# Designing a minibinder for a mycobacterial SDR oxidoreductase

An arginine-rich surface with exposed hydrocarbon poses a double problem: a binder must accommodate charged groups that water already solvates well while fitting the nonpolar side chains beside them. Here that surface is a largely helical face of an SDR family NAD(P)-dependent oxidoreductase from an unclassified Mycobacterium, and the binder has 94 residues. All structures and outcomes below are model predictions, untested by experiment.

Target sequence: MQLTGNTVLVTGGATGIGRDLAESFHWLGNQVIIVGRCHSLLQSVADANPGMQCLRLDPGDPADIRRFAIELPARYPGLDLVINNVLCAACAERRVPGGPETAPDIETIGPLGPMRLIAAVLPTLATRPCAAIVNVTCDVAGVPKAATPRYRVTRAALRAYGRLLRYQLRDSSVRVIDVTHRGCGPGSAPASPAGVSAARRAAPVLSRVGAA

Starting binder: MKLEEFLKEKEELKEFLKKDKDVASKFKTVEDYLDYAYDYIDKNVEDEEEAEELEELAEGLALFLYMNGIIDTGESLSDEYREIVEFLKEELNK

Predicted structure:
């Protein structure tokens, strides 16, 4: 898949790896739409990246997913890439001081949000000559199992749904790509050093999309 | 997805399951199965990356076994498993 000239949706795009991916795709010459629950955080990122769009979405609310499924294809019929950024609580650390919850971790939104989102965007992607869904999950090596029970069930479910979709879409233009992000957890980077490259953190996901 | 199709992707899972191939006769719940699987992996797998891969496969198998009525849920994750399986069954019918 080409890394330029796409229309790209990024979930959890206001913070962390989601923001890194959104800004990297934007820099490469894509139309980027970031989604999340906090409109003011989304707007701050969009203001810093001229031409980037934002839409509010609560993936834990099935009614909001249904509204989004109508709005998205009406506004962005050319949508051909969806970055489904799935976070455990340990990976959702980029908080705005004094602000609301900044990243939609699984313990907050529940296990169905990421899969409902895929189902909602799939009809639009199926109209494109080349399209992809990229499921970005966190490596939880060294995180106690008792701290991540809902995340682990959700990751298992997302993997199962991905296998189902790859089979159903095998003769279509739509690809389903699973990527494990290893650099977003606690202890993988020192405390916020200035100048840590967003491009370095995003590169593994970009490589998988380019190879598809 | 049938168990055989799921298993084709991972030789490591095949080796793990050869030792626990009769899960339904050993465990009443996914929680009991997962506790066994995690303990087995912790004791027998030294490489952290390999251990996480096997844990992911065990978690996928637990979901598959629950989805096919082979084992049940206990108390801690029953809502999550039920919701997930209802969603996946609906998607299979499309």
């Amino acid at each position: 898949m080409q890394l330029t000239g796409n229309t790209v949706l990024v979930t959890g795009g206001a913070t962390g790896i989601g923001r890194d991916l959104a800004e990297s795709f934007h820099w490469l010459g894509n139309q980027v739409i970031i989604v999340g629950r906090c409109h003011s955080l989304l707007q701050s990122v969009a203001d810093a990246n001229p031409g980037m769009q934002c839409l509010r979405l609560d993936p834990g609310d099935p009614a909001d997913i249904r509204r989004f499924a109508i709005e998205l294809p009406a506004r962005y019929p050319g949508l051909d890439l969806v970055i489904n950024n799935v976070l455990c609580a340990a990976c959702a650390e980029r908080r705005v001081p004094g602000g609301p919850e900044t990243a939609p971790d699984i313990e907050t939104i529940g296990p169905l949000g990421p899969m409902r989102l895929i189902a909602a965007v799939l009809p639009t992607l199926a109209t494109r000559p080349c399209a992809a869904i990229v499921n970005v999950t966190c490596d939880v090596a060294g995180v106690p199992k008792a701290a991540t029970p809902r995340y682990r069930v959700t990751r298992a479910a997302l993997r199962a749904y991905g296998r189902l979709l790859r089979y159903q879409l095998r003769d279509s233009s739509v690809r389903v790509i699973d990527v494990t992000h290893r650099g977003c957890g606690p202890g993988s980077a020192p405390a916020s050093p200035a100048g840590v490259s967003a491009a370095r953190r995003a590169a593994p996901v970009l490589s998988r999309v380019g190879a598809a | 997805m049938k168990l055989e199709e799921f298993l084709k992707e991972k030789e490591e899972l095949k080796e793990f399951l050869k030792k626990d191939k009769d899960v339904a006769s050993k465990f009443k719940t996914v929680e009991d199965y997962l506790d066994y699987a995690y303990d087995y992996i912790d004791k027998n797998v030294e490489d952290e990356e390999e251990a996480e891969e096997l844990e992911e496969l065990a978690e996928g198998l637990a979901l598959f076994l629950y989805m096919n009525g082979i084992i049940d849920t206990g108390e801690s994750l029953s809502d999550e498993y039920r919701e997930i399986v209802e969603f996946l069954k609906e998607e299979l019918n499309k």

Each variant is built on, and compared with, the best design so far, called the parent sequence. Replacements always refer to the binder.

## E9H, E55Q, E56L and F87Y

The binder's E9 forms a salt bridge with target R163, E55 with K145 and R152, and E56 with R155, while F87 rests on L112, M115, R116 and Y161. With these replacements, the binder is predicted to bind much less tightly. No reliable pose emerges. Losing several acids that face a basic surface is a plausible cause, though F87Y may contribute.

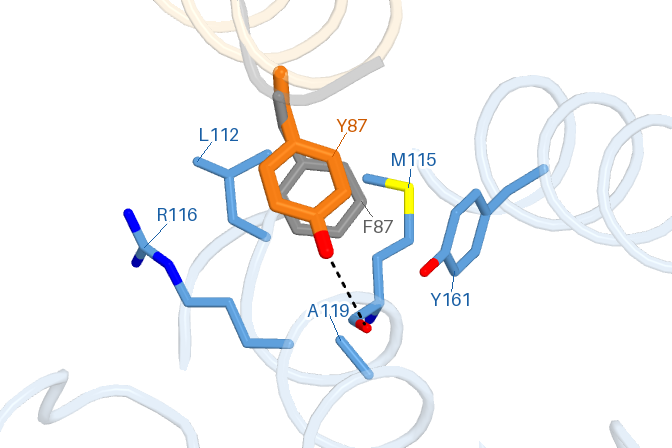
F87Y beside target L112, M115, R116, A119 and Y161, with the old side chain gray, the new one orange and target residues blue. In every panel, a dashed line is a polar contact in that particular model; the discussion ignores those that don't recur across predictions.

## L63F and E80A

Binder L63 lies against target A157, and E80 touches P111 and pairs with R150. The predicted outlook for binding is negative. F63 finds no partner beyond A157, while A80 only grazes the target, so a salt bridge seems to be surrendered for little return.

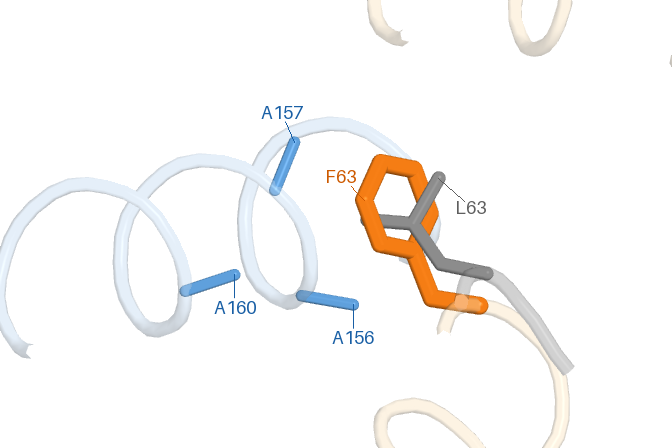
L63F near target A156, A157 and A160.

## E49D, E56D, E83R and L88I

Binder E49 and E56 pair with target R182 and R155, respectively; E83 touches L112, and L88 touches Y161. For this variant, computed affinity falls. D49 keeps its partner and D56 switches to R159 and R163, but R83 and I88 make only glancing contact. Looser packing along binder helix 5 may be responsible.

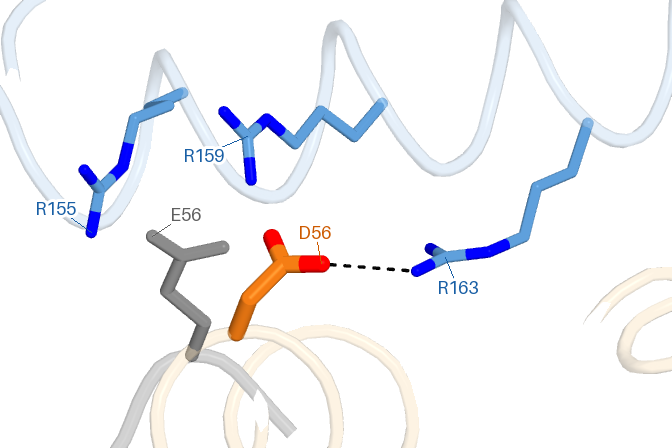
E56D among target R155, R159 and R163.

## E56W and F87K

Binder E56 pairs with target R155, and F87 covers the patch around L112 and M115. The prediction is far worse, and the binder cannot be placed with confidence. Either change could account for this, since one removes an acid beside arginine and the other brings a positive charge to a largely nonpolar patch bordered by R116.

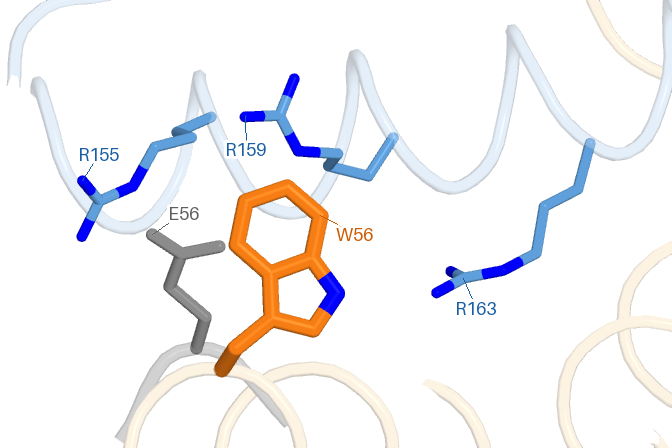
E56W with target R155, R159 and R163, the variant laid onto the parent's pose.

## E59Y and L92M

Binder E59 bridges target R152 and R155, and L92 contacts L164. Relative to the parent sequence, the pair is predicted to strongly disfavor complex formation. Y59 settles on V153, A156 and A157, and M92 reaches Y161 as well as L164. The added packing apparently cannot repay the lost salt bridges.

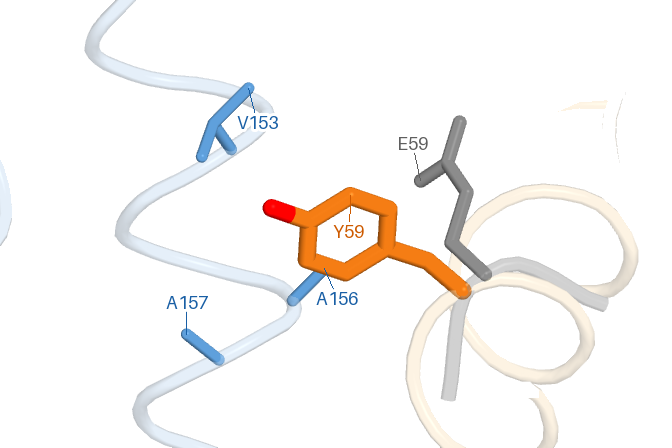
E59Y beside target V153, A156 and A157, the old binder laid onto the new pose.

## E59I and L92Q

The same binder positions change, again starting from E59 on target R152 and R155 and L92 on L164. When these replacements are introduced, modelled binding is greatly weakened. I59 touches only A156, while Q92 keeps L164 and adds a backbone hydrogen bond with Q168. The missing charge at 59 is a likely common cause, although both variants also alter 92.

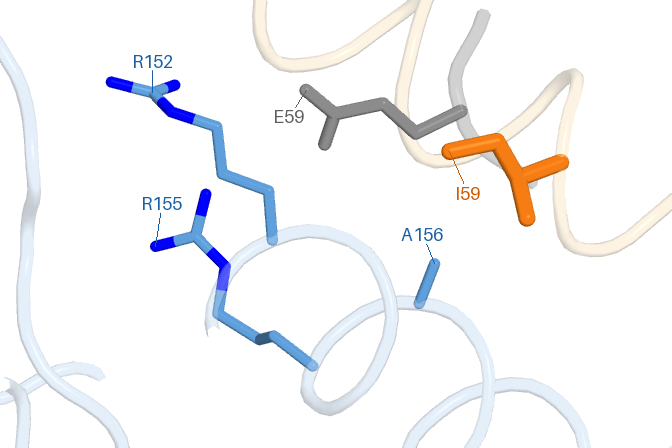
E59I near target R152, R155 and A156.

## E55Q, E56I, F87Y and E91N

Binder E55 pairs with target K145 and R152, and E56 with R155; F87 and E91 both lie on Y161, E91 with a hydrogen bond. With these replacements, the modelled binder appears to hold less tightly. Q55 hydrogen-bonds to R159, I56 lies against R159, R163 and D178, Y87 bonds to the M115 backbone, and N91 has no lasting contact. These neutral interactions probably substitute poorly for the ion pairs.

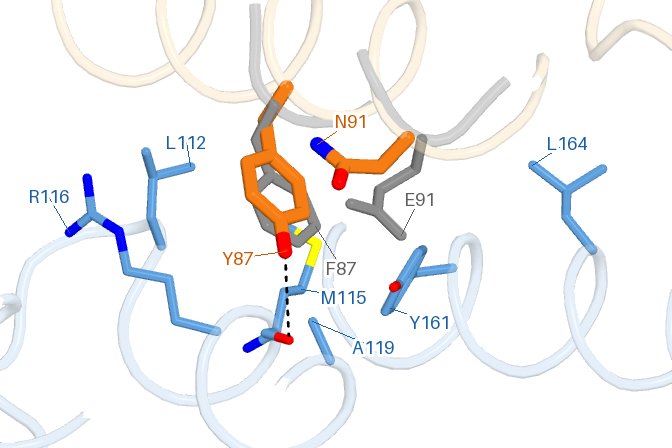
F87Y and E91N with target L112, M115, R116, A119, Y161 and L164.

## E59D and L88M

Binder E59 bridges target R152 and R155, while L88 touches Y161 alone. The computed outlook for binding is positive, and this variant becomes the parent sequence. D59 preserves both salt bridges, and M88 spreads across A160, Y161 and L164. The longer, flexible methionine plausibly fills this nonpolar surface better, though neither replacement is tested alone.

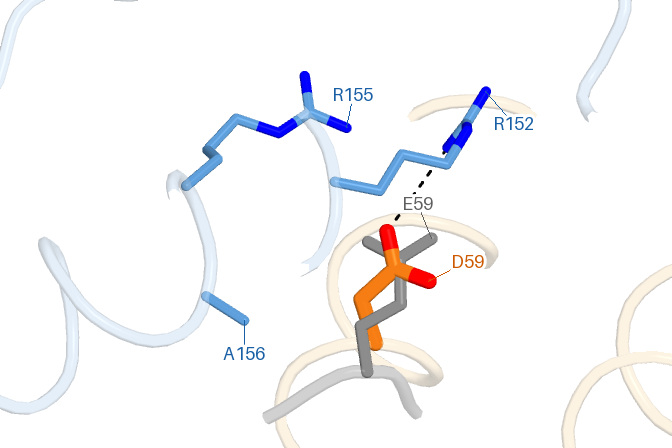
E59D beside target R152, R155 and A156.

## E56Q and D59S

In the new parent, binder E56 pairs with target R155 and R159, and D59 with R152 and R155. Predicted affinity for this variant falls steeply, and no dependable pose is found. Both new side chains can hydrogen-bond, which suggests that polarity without negative charge is insufficient at this arginine cluster.

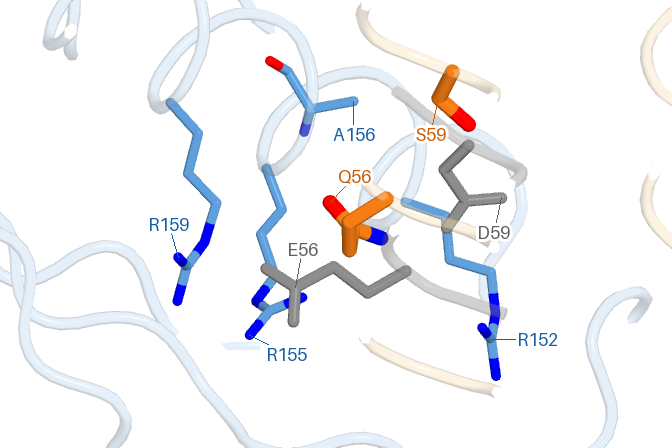
E56Q and D59S with target R152, R155, A156 and R159.

## E56I and F87Y

Binder E56 engages target R155 and R159, and F87 spans L112, M115, R116 and Y161. The computed verdict is much worse. The pose shifts: I56 meets R159, R163 and D178, Y87 leaves Y161, and the binder's E9 and E49 lose their salt bridges. Removing the acid may unsettle the charged network, but the tyrosine's share cannot be separated.

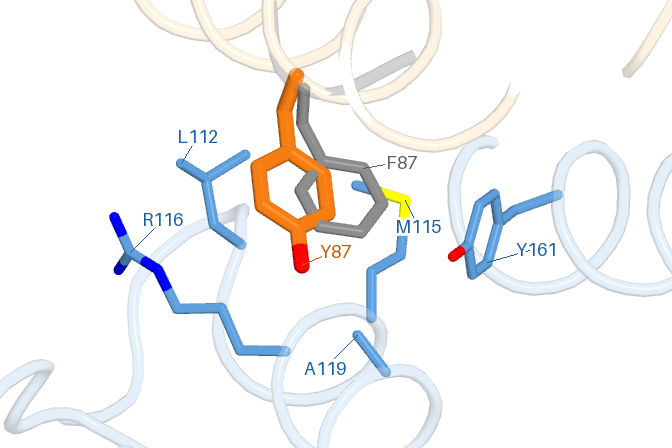
F87Y near target L112, M115, R116, A119 and Y161.

## Y38F, E56L, E80N and F87M

Binder Y38 leans on target K145, E56 pairs with R155 and R159, E80 pairs with R150, and F87 covers the M115 patch. Together the replacements seem, in the model, to disfavor the complex severely. With no trustworthy pose to inspect, the lost acids and the lost ring at 87 are all candidate causes.

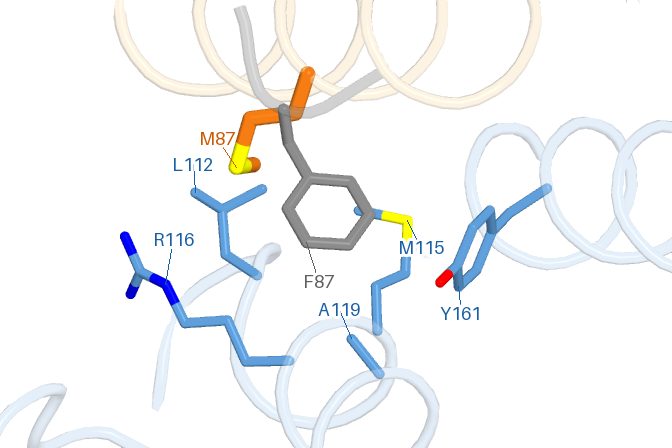
F87M with target L112, M115, R116, A119 and Y161, the variant laid onto the parent's pose.

## E53D and M88A

Binder E53 merely brushes target R182, whereas M88 covers A160, Y161 and L164. When both are shortened, predicted binding is sharply weakened, and the pose becomes uncertain. Because D53 keeps its charge at a marginal position, the likelier cause is that alanine leaves the nonpolar surface uncovered.

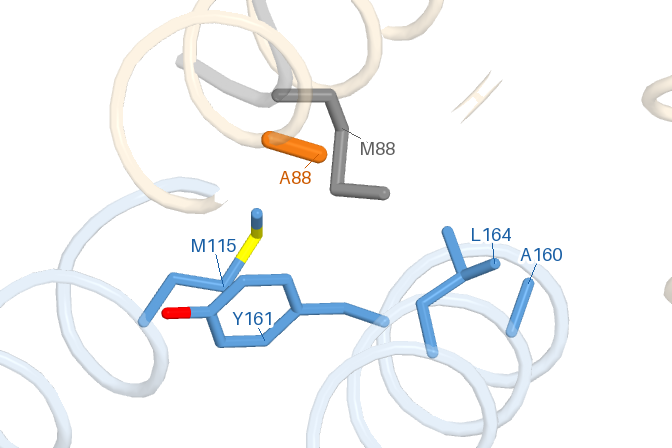
M88A beside target M115, A160, Y161 and L164.

## E48Q and E91M

Binder E48 touches target A141, and E91 packs against and hydrogen-bonds to Y161. With these replacements, the binder is expected to bind about as tightly, and the parent sequence is retained. Q48 still touches A141, while M91 stays on Y161 and gains a backbone hydrogen bond with Q168. Neither glutamate forms a salt bridge in the parent, which may explain why their charges seem dispensable.

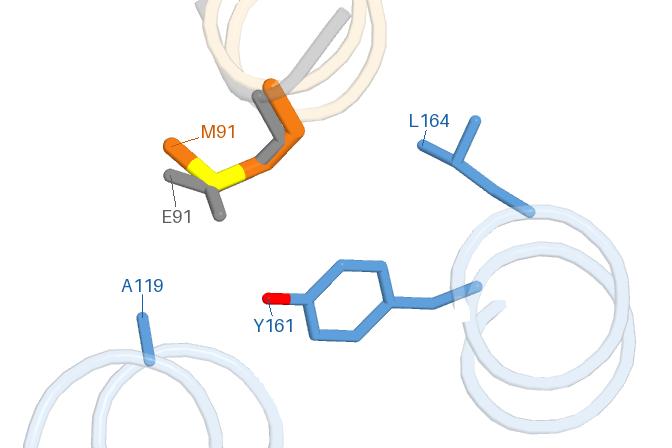
E91M near target A119, Y161 and L164.

## E56L and L77V

Binder E56 pairs with target R155 and R159, and the loop residue L77 rests on P149 and V153. The predicted outlook is strongly negative. V77 keeps both contacts, but L56 only packs on R159, and the binder's E52 and D59 lose their salt bridges to R152. This points to position 56, without isolating it.

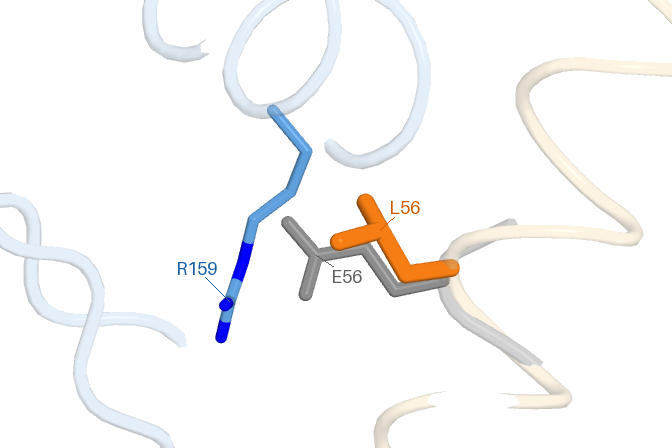
E56L against target R159, the old binder laid onto the new pose.

## K10D, D59E, Y81W and I84A

Binder K10 has no stable target contact, D59 bridges target R152 and R155, Y81 touches V153, and I84 touches P111 and A157. For this variant, computed affinity rises, and it becomes the parent sequence.

The pose shifts. D10 pairs with R163 as binder E9 lets go, and E59 bridges R155 and R159. W81 extends over V153, A156 and A157, A84 lies on P111 and M115, and binder helix 1 gains packing on L164 and Y167. Target alanines leave space for a broad ring, and the smaller residue at 84 may make room for it, but credit belongs to the combination.

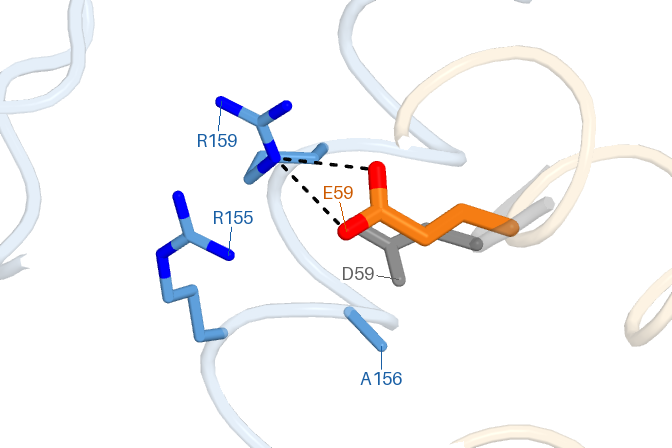
D59E with target R155, A156 and R159, the old binder laid onto the new pose.

## F6A, E12D, E55R and M88Q

Binder F6 now rests on target L164 and Y167, E12 pairs with R163, E55 with R155 and R159, and M88 covers M115, Y161 and L164. The modelled result is far worse. A6, D12 and R55 scarcely reach the target, and Q88 loses L164 despite a new hydrogen bond to the A157 backbone. Reduced packing and a reversed charge among arginines probably both contribute.

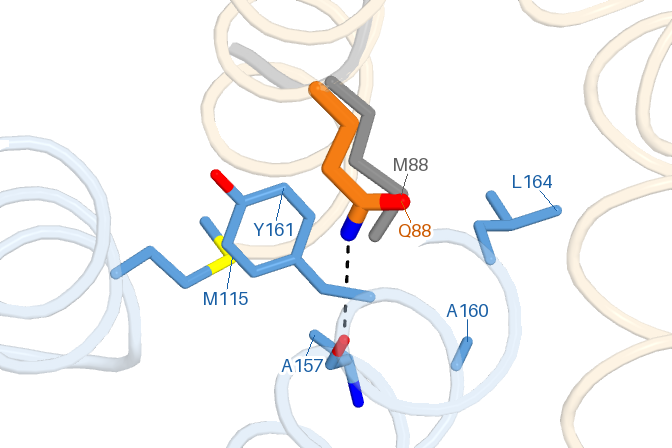
M88Q among target M115, A157, A160, Y161 and L164.

## The resulting design and the needs of the site

The best design carries K10D, Y81W, I84A and L88M, with position 59 back at its original glutamate. It is predicted to bind better than the starting binder, through a confidently modelled interface.

Final binder: MKLEEFLKEDEELKEFLKKDKDVASKFKTVEDYLDYAYDYIDKNVEDEEEAEELEELAEGLALFLYMNGIIDTGESLSDEWREAVEFMKEELNK

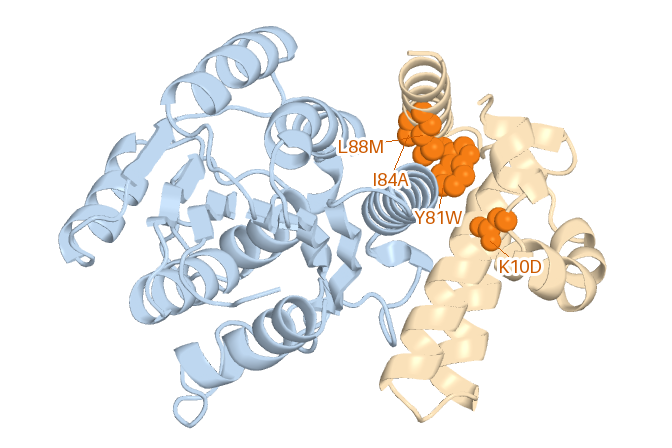
The final complex, with the target pale blue, the binder pale orange and side chains that differ from the start as orange spheres.

The predictions favor an acidic helix 4, with binder E52, E55, E56 and E59 facing target R155, R159, R166 and R182. Either acid serves at 59, whereas every variant that replaces E56 loses ground, even with aspartate, though always alongside other changes. Further acids at binder positions 10 and 12 meet target R163, D35 meets R152, and E80 meets R150.

They also favor nonpolar coverage from helix 5: tryptophan at 81 together with alanine at 84, phenylalanine at 87, methionine at 88 and leucine at 92. These span the target from P111, L112 and M115 to V153, A157, Y161 and L164, with binder F6 adding a ring on L164 and Y167.

The changes to avoid, on these predictions, are neutralizing or reversing acids that pair with arginines, replacing F87, and placing a small or polar residue at 88. Positions 48 and 91 appear more tolerant.